# Fitting a nanobody to the strands and helix of RaiA

The target is the ribosome-associated translation inhibitor RaiA from Vibrio. Its site poses a problem of mixed chemistry: exposed strands place hydrophobic side chains among polar ones, while a neighboring helix is rich in positive charge. A binder must cover the greasy patches without leaving buried polar groups short of partners. All structures and binding effects here come from computation, not experiment.

Target sequence: MKVNMTGKNIELTSAIRAHIESKFKKLEKWQVDIISCQATISEEPNKQKKIEAVISVPKGQLIASASQEDLYAAINEVEQKLERQLNKLRHKPSARRAEKPELEPVE

Starting nanobody (VHH): EVQLVESGGGLVQPGGSLRLSCAASGFSISTYVLAWFRQAPGKEREFVAESFRHFEPRYGASVVGRFTMSRDDSKNTVYLQMNSLRAEDTAVYYCAARSVDDDDGEYSYWGQGTLVTVSS

Predicted complex (target, then binder):
Amino acid sequence: MKVNMTGKNIELTSAIRAHIESKFKKLEKWQVDIISCQATISEEPNKQKKIEAVISVPKGQLIASASQEDLYAAINEVEQKLERQLNKLRHKPSARRAEKPELEPVE
Amino acid sequence: EVQLVESGGGLVQPGGSLRLSCAASGFSISTYVLAWFRQAPGKEREFVAESFRHFEPRYGASVVGRFTMSRDDSKNTVYLQMNSLRAEDTAVYYCAARSVDDDDGEYSYWGQGTLVTVSS
Repeated sequence: MKVNMTGKNIELTSAIRAHIESKFKKLEKWQVDIISCQATISEEPNKQKKIEAVISVPKGQLIASASQEDLYAAINEVEQKLERQLNKLRHKPSARRAEKPELEPVE
Repeated sequence: EVQLVESGGGLVQPGGSLRLSCAASGFSISTYVLAWFRQAPGKEREFVAESFRHFEPRYGASVVGRFTMSRDDSKNTVYLQMNSLRAEDTAVYYCAARSVDDDDGEYSYWGQGTLVTVSS
């Protein structure tokens, strides 16, 4: 799986890129067509490493963010959040797929 | 208190343009996913657009190329520019928001809606 990555205040070494791609490849087990995958990796002032990811699939976008002192831990956390969103998207019934009732308006 | 307030709806002729605004209060939009949805009479609610930070907005297939979503973090407001309007764009338009800290990807905050009518 190709991940389009951008680094801010951090050097994206080949080891970091390979780790992100390896972790995000796990999303393929959900048997969902991934149209595109974008990530921004940054170092923040408090020694935190942040990763923000947007994954496009036919039925929507999966958007998650995480920040930890250990970049690899942050990558793992984002991947887990994306898996939860994928699992929820895949388990929506056909009737709910045609409506957006899970987006419960306050009307 | 978290609030989303839509404005800018009204009556417009086919082929016309309209810009909707959604003012947020009680949270900063800079770290939230913001979206537009619409619901026409007798139809299910439909996704229109969503935006997150510097990433390109995503659009529903029925509006791509005609609608443009934008955000102004300094005013805590998002916009929907609607061009080349058609009768089928007639609907109540809703602004919605979710935090990326929320693991489930569901929109938690919704506005009350603004009516757009496209009619000759």

Numbering is sequential along each chain, not by an antibody scheme. Residues belong to the binder unless marked as the target's.

## 1. E50D, R53G, G105S

In the starting design, E50 of CDR2 rests against target Q61, R53 forms a salt bridge with target E52, and G105 of CDR3 grazes target Q85. With E50D, R53G and G105S, predicted affinity falls.

The variant cannot be placed reliably on the target. Losing the salt bridge is a plausible cause, though it is not tested alone.

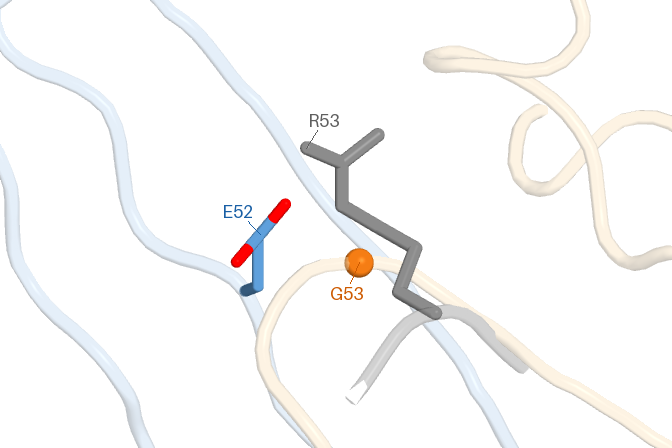
R53G near target E52, with the old side chain gray, the new one orange and target residues blue. Throughout, dashed lines are the polar contacts of just the one model drawn; a bond that most other predictions lack is treated as absent in the text.

## 2. F55G, D102Y, Y107L

F55G removes a CDR2 ring lying across target Q38, E52 and V54. In CDR3, D102Y replaces an acid skimming target Q85, and Y107L alters a residue with no lasting contact. The variant is a much poorer predicted binder than the start.

Its binding position is uncertain, but glycine cannot cover the strands as phenylalanine does, which probably contributes.

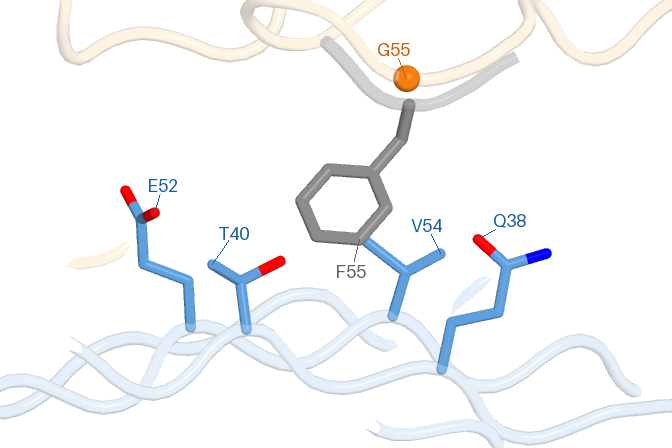
F55G by target Q38, T40, E52 and V54, with the variant overlaid on the earlier pose.

## 3. E50Y, F52P, R98K

E50 meets target Q61, F52 of CDR2 leans on target I63, and R98 of CDR3 brushes target I63 and Q85. Making E50Y, F52P and R98K is predicted to weaken binding greatly.

No dependable complex emerges. Proline removes an aromatic contact and may distort the CDR2 backbone, while tyrosine may crowd position 50.

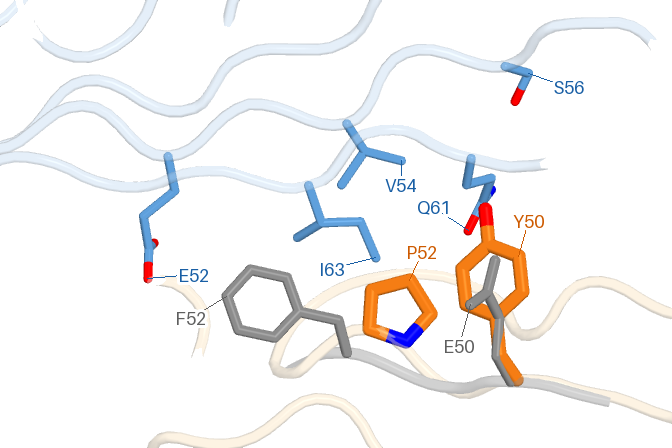
E50Y and F52P overlaid on the earlier pose, near target V54, Q61 and I63.

## 4. R98E, Y107G

R98E reverses a charge at the fringe of target I63 and Q85, and Y107G removes a ring with no steady target partner. Predicted affinity falls below that of the start.

The new arrangement is unresolved, and the sparse original contacts do not explain the loss.

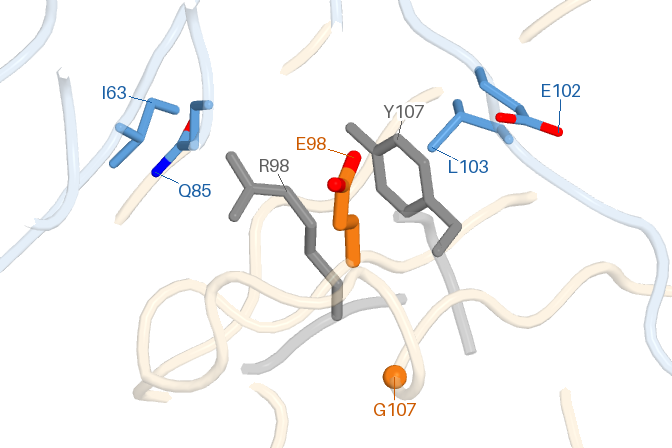
R98E and Y107G with target I63, Q85, E102 and L103.

## 5. F52M, R58Y, E106H

F52M replaces the ring on target I63, R58Y replaces a CDR2 arginine lying against target G60 and Q61, and E106H removes a CDR3 acid paired with target K88. Predicted affinity falls steeply, leaving the start as the best design so far.

The model offers no trustworthy placement. Giving up an aromatic contact and an ion pair together may be too costly.

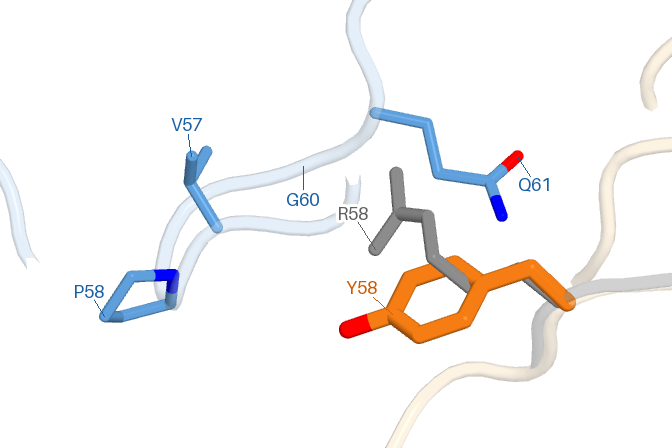
R58Y overlaid on the earlier pose, beside target V57, P58, G60 and Q61.

## 6. R58G, G105R

R58G strips away the side chain against target G60 and Q61, while G105R adds one where glycine only grazes target Q85. Predicted affinity rises, and both changes are carried forward.

The binder shifts. R105 lies against target L62 and hydrogen-bonds to the backbone of target K59. Elsewhere in CDR3, V100 reaches target I63, D103 meets target K88, and D104 pairs with target K92. Less bulk at 58 may permit a new seating that R105 secures, though neither change is isolated.

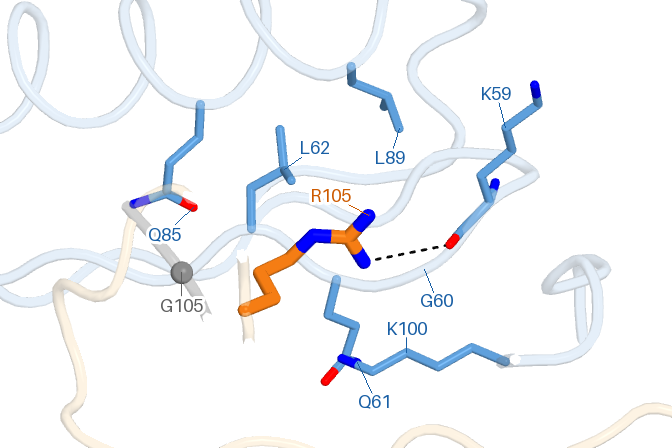
G105R among target residues including K59, L62, Q85 and L89.

## 7. E56Q, V100T, E106R

E56Q neutralizes a CDR2 acid at the edge of target Q38 and Q61. V100T adds polarity against target I63, and E106R reverses a charge now paired with target R97. Together they are predicted to strengthen binding over variant 6, giving a new best design so far.

Q56 makes a backbone hydrogen bond with target Q61. T100 and R106 touch the target only lightly, and D104 loses its bridge to target K92. The new hydrogen bond may help, but the contacts explain the gain poorly.

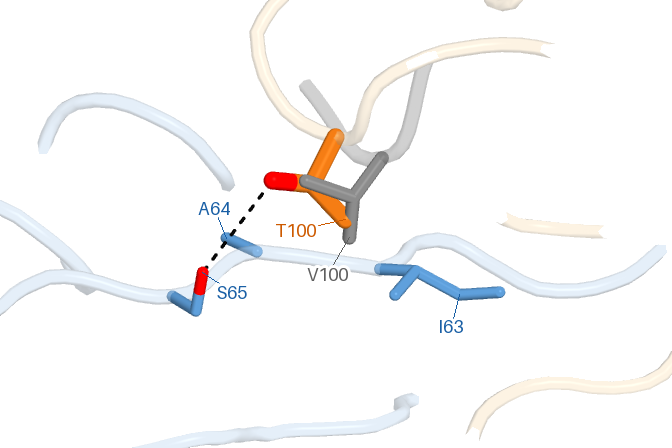
V100T beside target I63, A64 and S65.

## 8. E50H, T100Q, R105I

In variant 7, E50 hydrogen-bonds to the backbone of target Q61, T100 skims the surface around target I63, and R105 rests on target L62. E50H, T100Q and R105I yield a far poorer predicted binder.

H50 hydrogen-bonds to target S56 and Q61, I105 contacts target L62 and L89, and Q100 finds no steady partner. The binder moves, and Q56 loses its backbone bond to target Q61. The added contacts apparently fail to repay the disturbance.

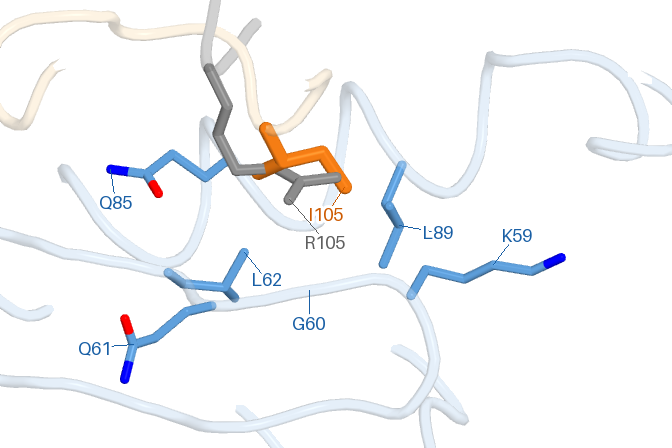
R105I near target residues including K59, L62 and L89.

## 9. L34I, F52W, S108A

F52W enlarges the ring on target I63, while L34I in CDR1 and S108A in CDR3 alter residues without persistent contacts. Predicted affinity is essentially unchanged, so variant 7 stays.

W52 spans target E52, V54 and I63, framework F47 reaches target K59 and G60, and F55 meets target T40. Losses elsewhere, including the salt bridge from D101 to target K81, may cancel these gains.

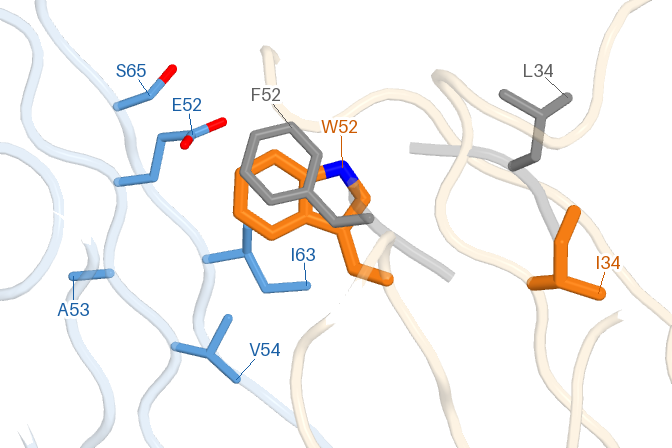
F52W and L34I with target E52, A53, V54, I63 and S65.

## 10. P57R, Y59S, Y109S

P57R replaces a CDR2 proline in slight contact with target Q61. Y59S in CDR2 and Y109S in CDR3 remove rings that have no regular target partner. Against variant 7, predicted affinity falls sharply.

The complex is too uncertain to interpret. These residues may support the nanobody's own shape, a role that target contacts would not reveal.

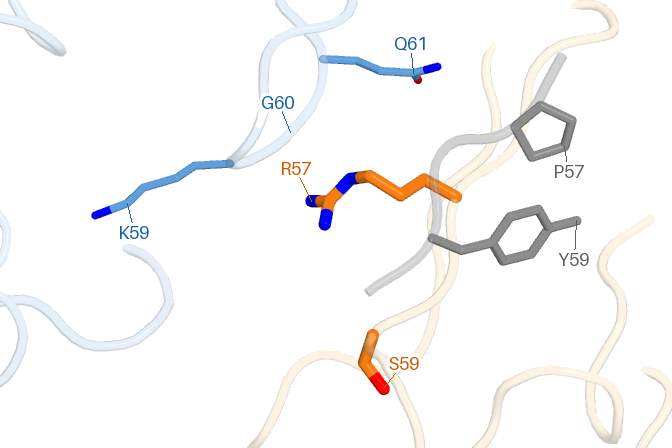
P57R and Y59S with target K59, G60 and Q61.

## 11. G58R, R105L, R106E

G58 just reaches target Q61, R105 lies on target L62, and R106 brushes target E99. Combining G58R, R105L and R106E is predicted to weaken binding substantially.

R58 again meets target G60 and Q61, L105 contacts target L62, Q85 and L89, and E106 has no stable partner. The binder shifts, and Q56 loses its bond to target Q61. As in variant 8, wider hydrophobic contact at 105 accompanies a loss, although renewed bulk at 58 could also be responsible.

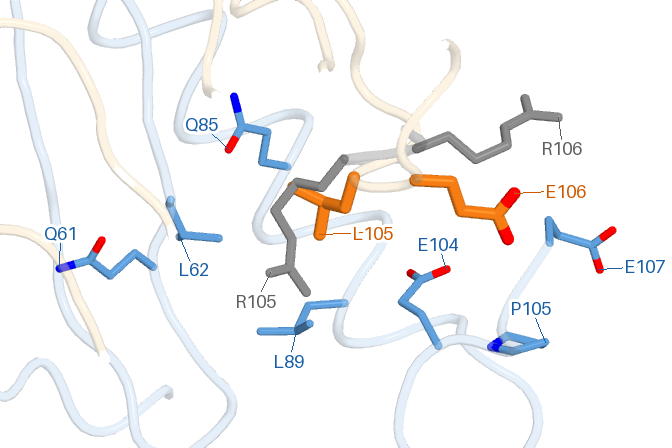
R105L and R106E with target residues including L62, Q85 and L89.

## 12. R105G, R106E

R105G and R106E restore the starting residues, removing the arginines on target L62 and near target E99. The result is a poorer predicted binder than variant 7.

E106 regains its salt bridge with target K88, but G105 scarcely reaches target Q85. In the shifted complex, D101 loses target K81 and D103 no longer lies against target K88. This suggests that one or both arginines help position CDR3.

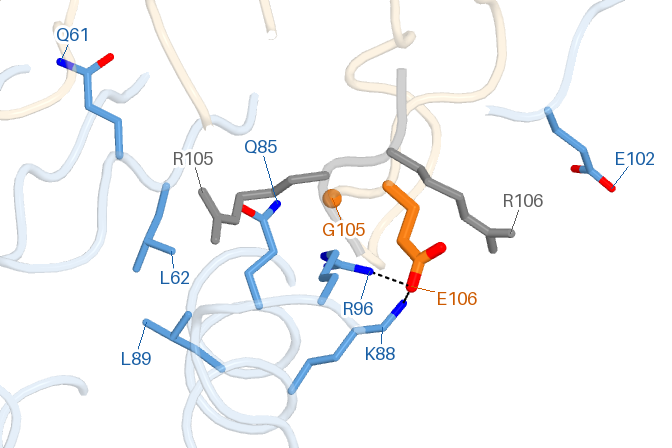
R105G and R106E with target residues including L62, Q85 and K88.

## 13. Y32P, E50D, F52W

Y32P alters a CDR1 residue with no steady contact, E50D shortens the acid bonded to the backbone of target Q61, and F52W enlarges the ring on target I63. Predicted affinity rises over variant 7, making this the best design so far.

The binder resettles, with D50 keeping the hydrogen bond while fitting against target G60 and Q61. W52, F47 and F55 gain the same contacts as in variant 9. Since that variant is neutral, the benefit probably involves D50 or P32, perhaps in concert with tryptophan.

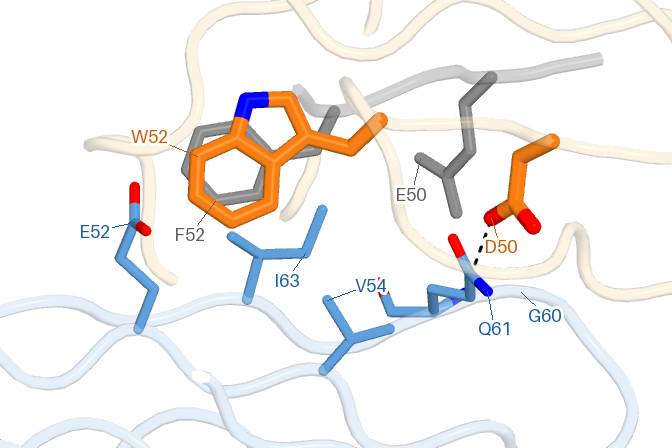
F52W and E50D against target E52, V54, G60, Q61 and I63.

## 14. Q56N, R98Y, T100L

Q56 now makes backbone hydrogen bonds with target Q38 and Q61, R98 bonds to the backbone of target Q61, and T100 sits on target I63. With Q56N, R98Y and T100L, predicted affinity falls far below that of variant 13.

No reliable geometry is available. Reshaping positions 56 and 98 may upset the hydrogen bonding around target Q61, and leucine may crowd position 100.

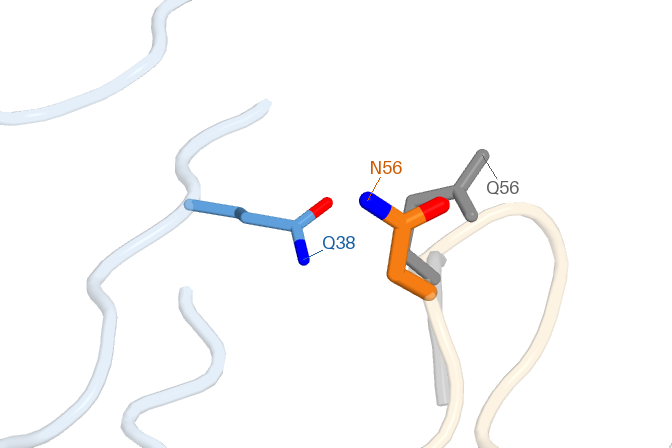
Q56N beside target Q38.

## 15. P57S, G58T

P57S and G58T alter neighbors that lightly touch target Q61, with G58 also grazing target S56. The pair is predicted to weaken binding severely.

S57 has no lasting contact, T58 presses against target Q61, and the binder moves. Every variant that installs a side chain at 58 fares worse, suggesting a need for glycine's small size or backbone freedom. Losing proline's rigidity may matter too.

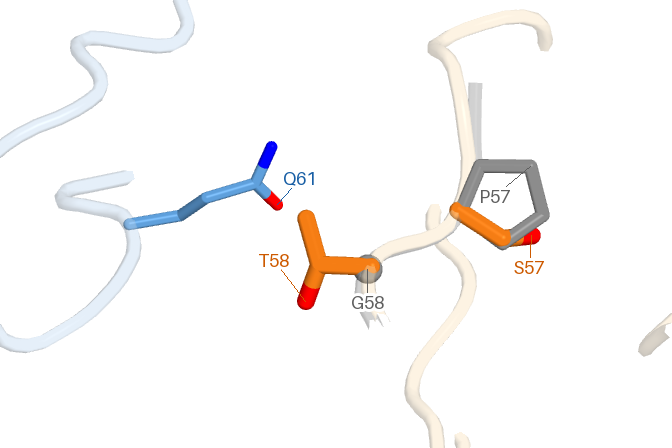
G58T and P57S near target Q61, with the old binder overlaid on the new pose.

## 16. R53V, R105K

R53V removes an arginine that pairs with target E52 but sits near the like charge of target K50. R105K swaps the basic side chain on target L62. This variant is a much poorer predicted binder than variant 13.

Its placement is doubtful. The salt bridge may be worth more than relief from repulsion, consistent with variant 1, and lysine may be an inadequate substitute for arginine's broad, flat guanidinium group.

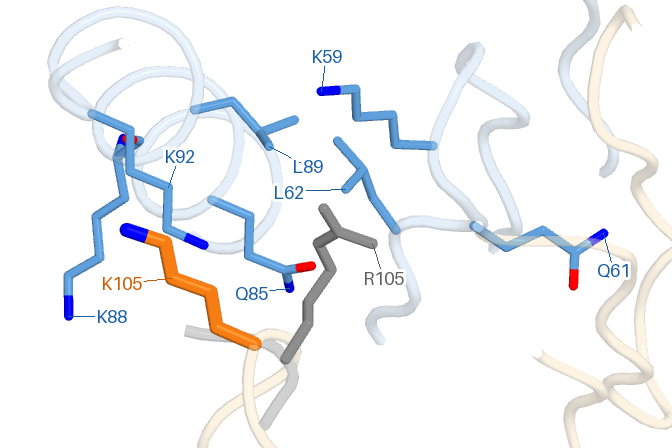
R105K overlaid on the earlier pose, near target residues including K59, L62 and K88.

## What the predictions favor

The best design overall is variant 13, a far better predicted binder than the start, with a confidently modelled interface. It carries Y32P, E50D, F52W, E56Q, R58G, V100T, G105R and E106R.

Final sequence: EVQLVESGGGLVQPGGSLRLSCAASGFSISTPVLAWFRQAPGKEREFVADSWRHFQPGYGASVVGRFTMSRDDSKNTVYLQMNSLRAEDTAVYYCAARSTDDDDRRYSYWGQGTLVTVSS

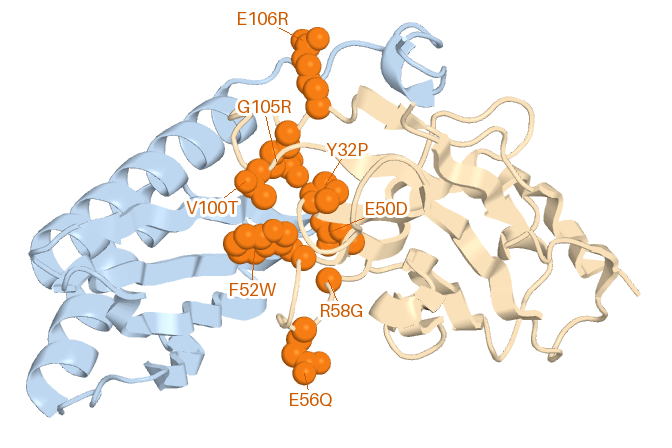
The final complex, with the target pale blue, the binder pale orange and side chains that differ from the start as orange spheres.

On the strands, the predictions favor aromatic cover from W52 and F55 around target E52 and V54, with W52 and the smaller V33 and T100 meeting target I63. Polar partners border this patch: R53 pairs with target E52, H54 hydrogen-bonds to target T40, and D50, Q56 and R98 make hydrogen bonds involving backbone at target Q61. On the helix, the acids D103 and D104 complement target R84 and K88.

Because the changes come in groups, preferences at single positions remain inferences. The predictions favor glycine at 58 beside P57, and arginine at 105 against target L62. They argue against removing the rings at 52 and 55, breaking the R53 salt bridge, adding bulk at 58, or trading R105 for a purely hydrophobic side chain.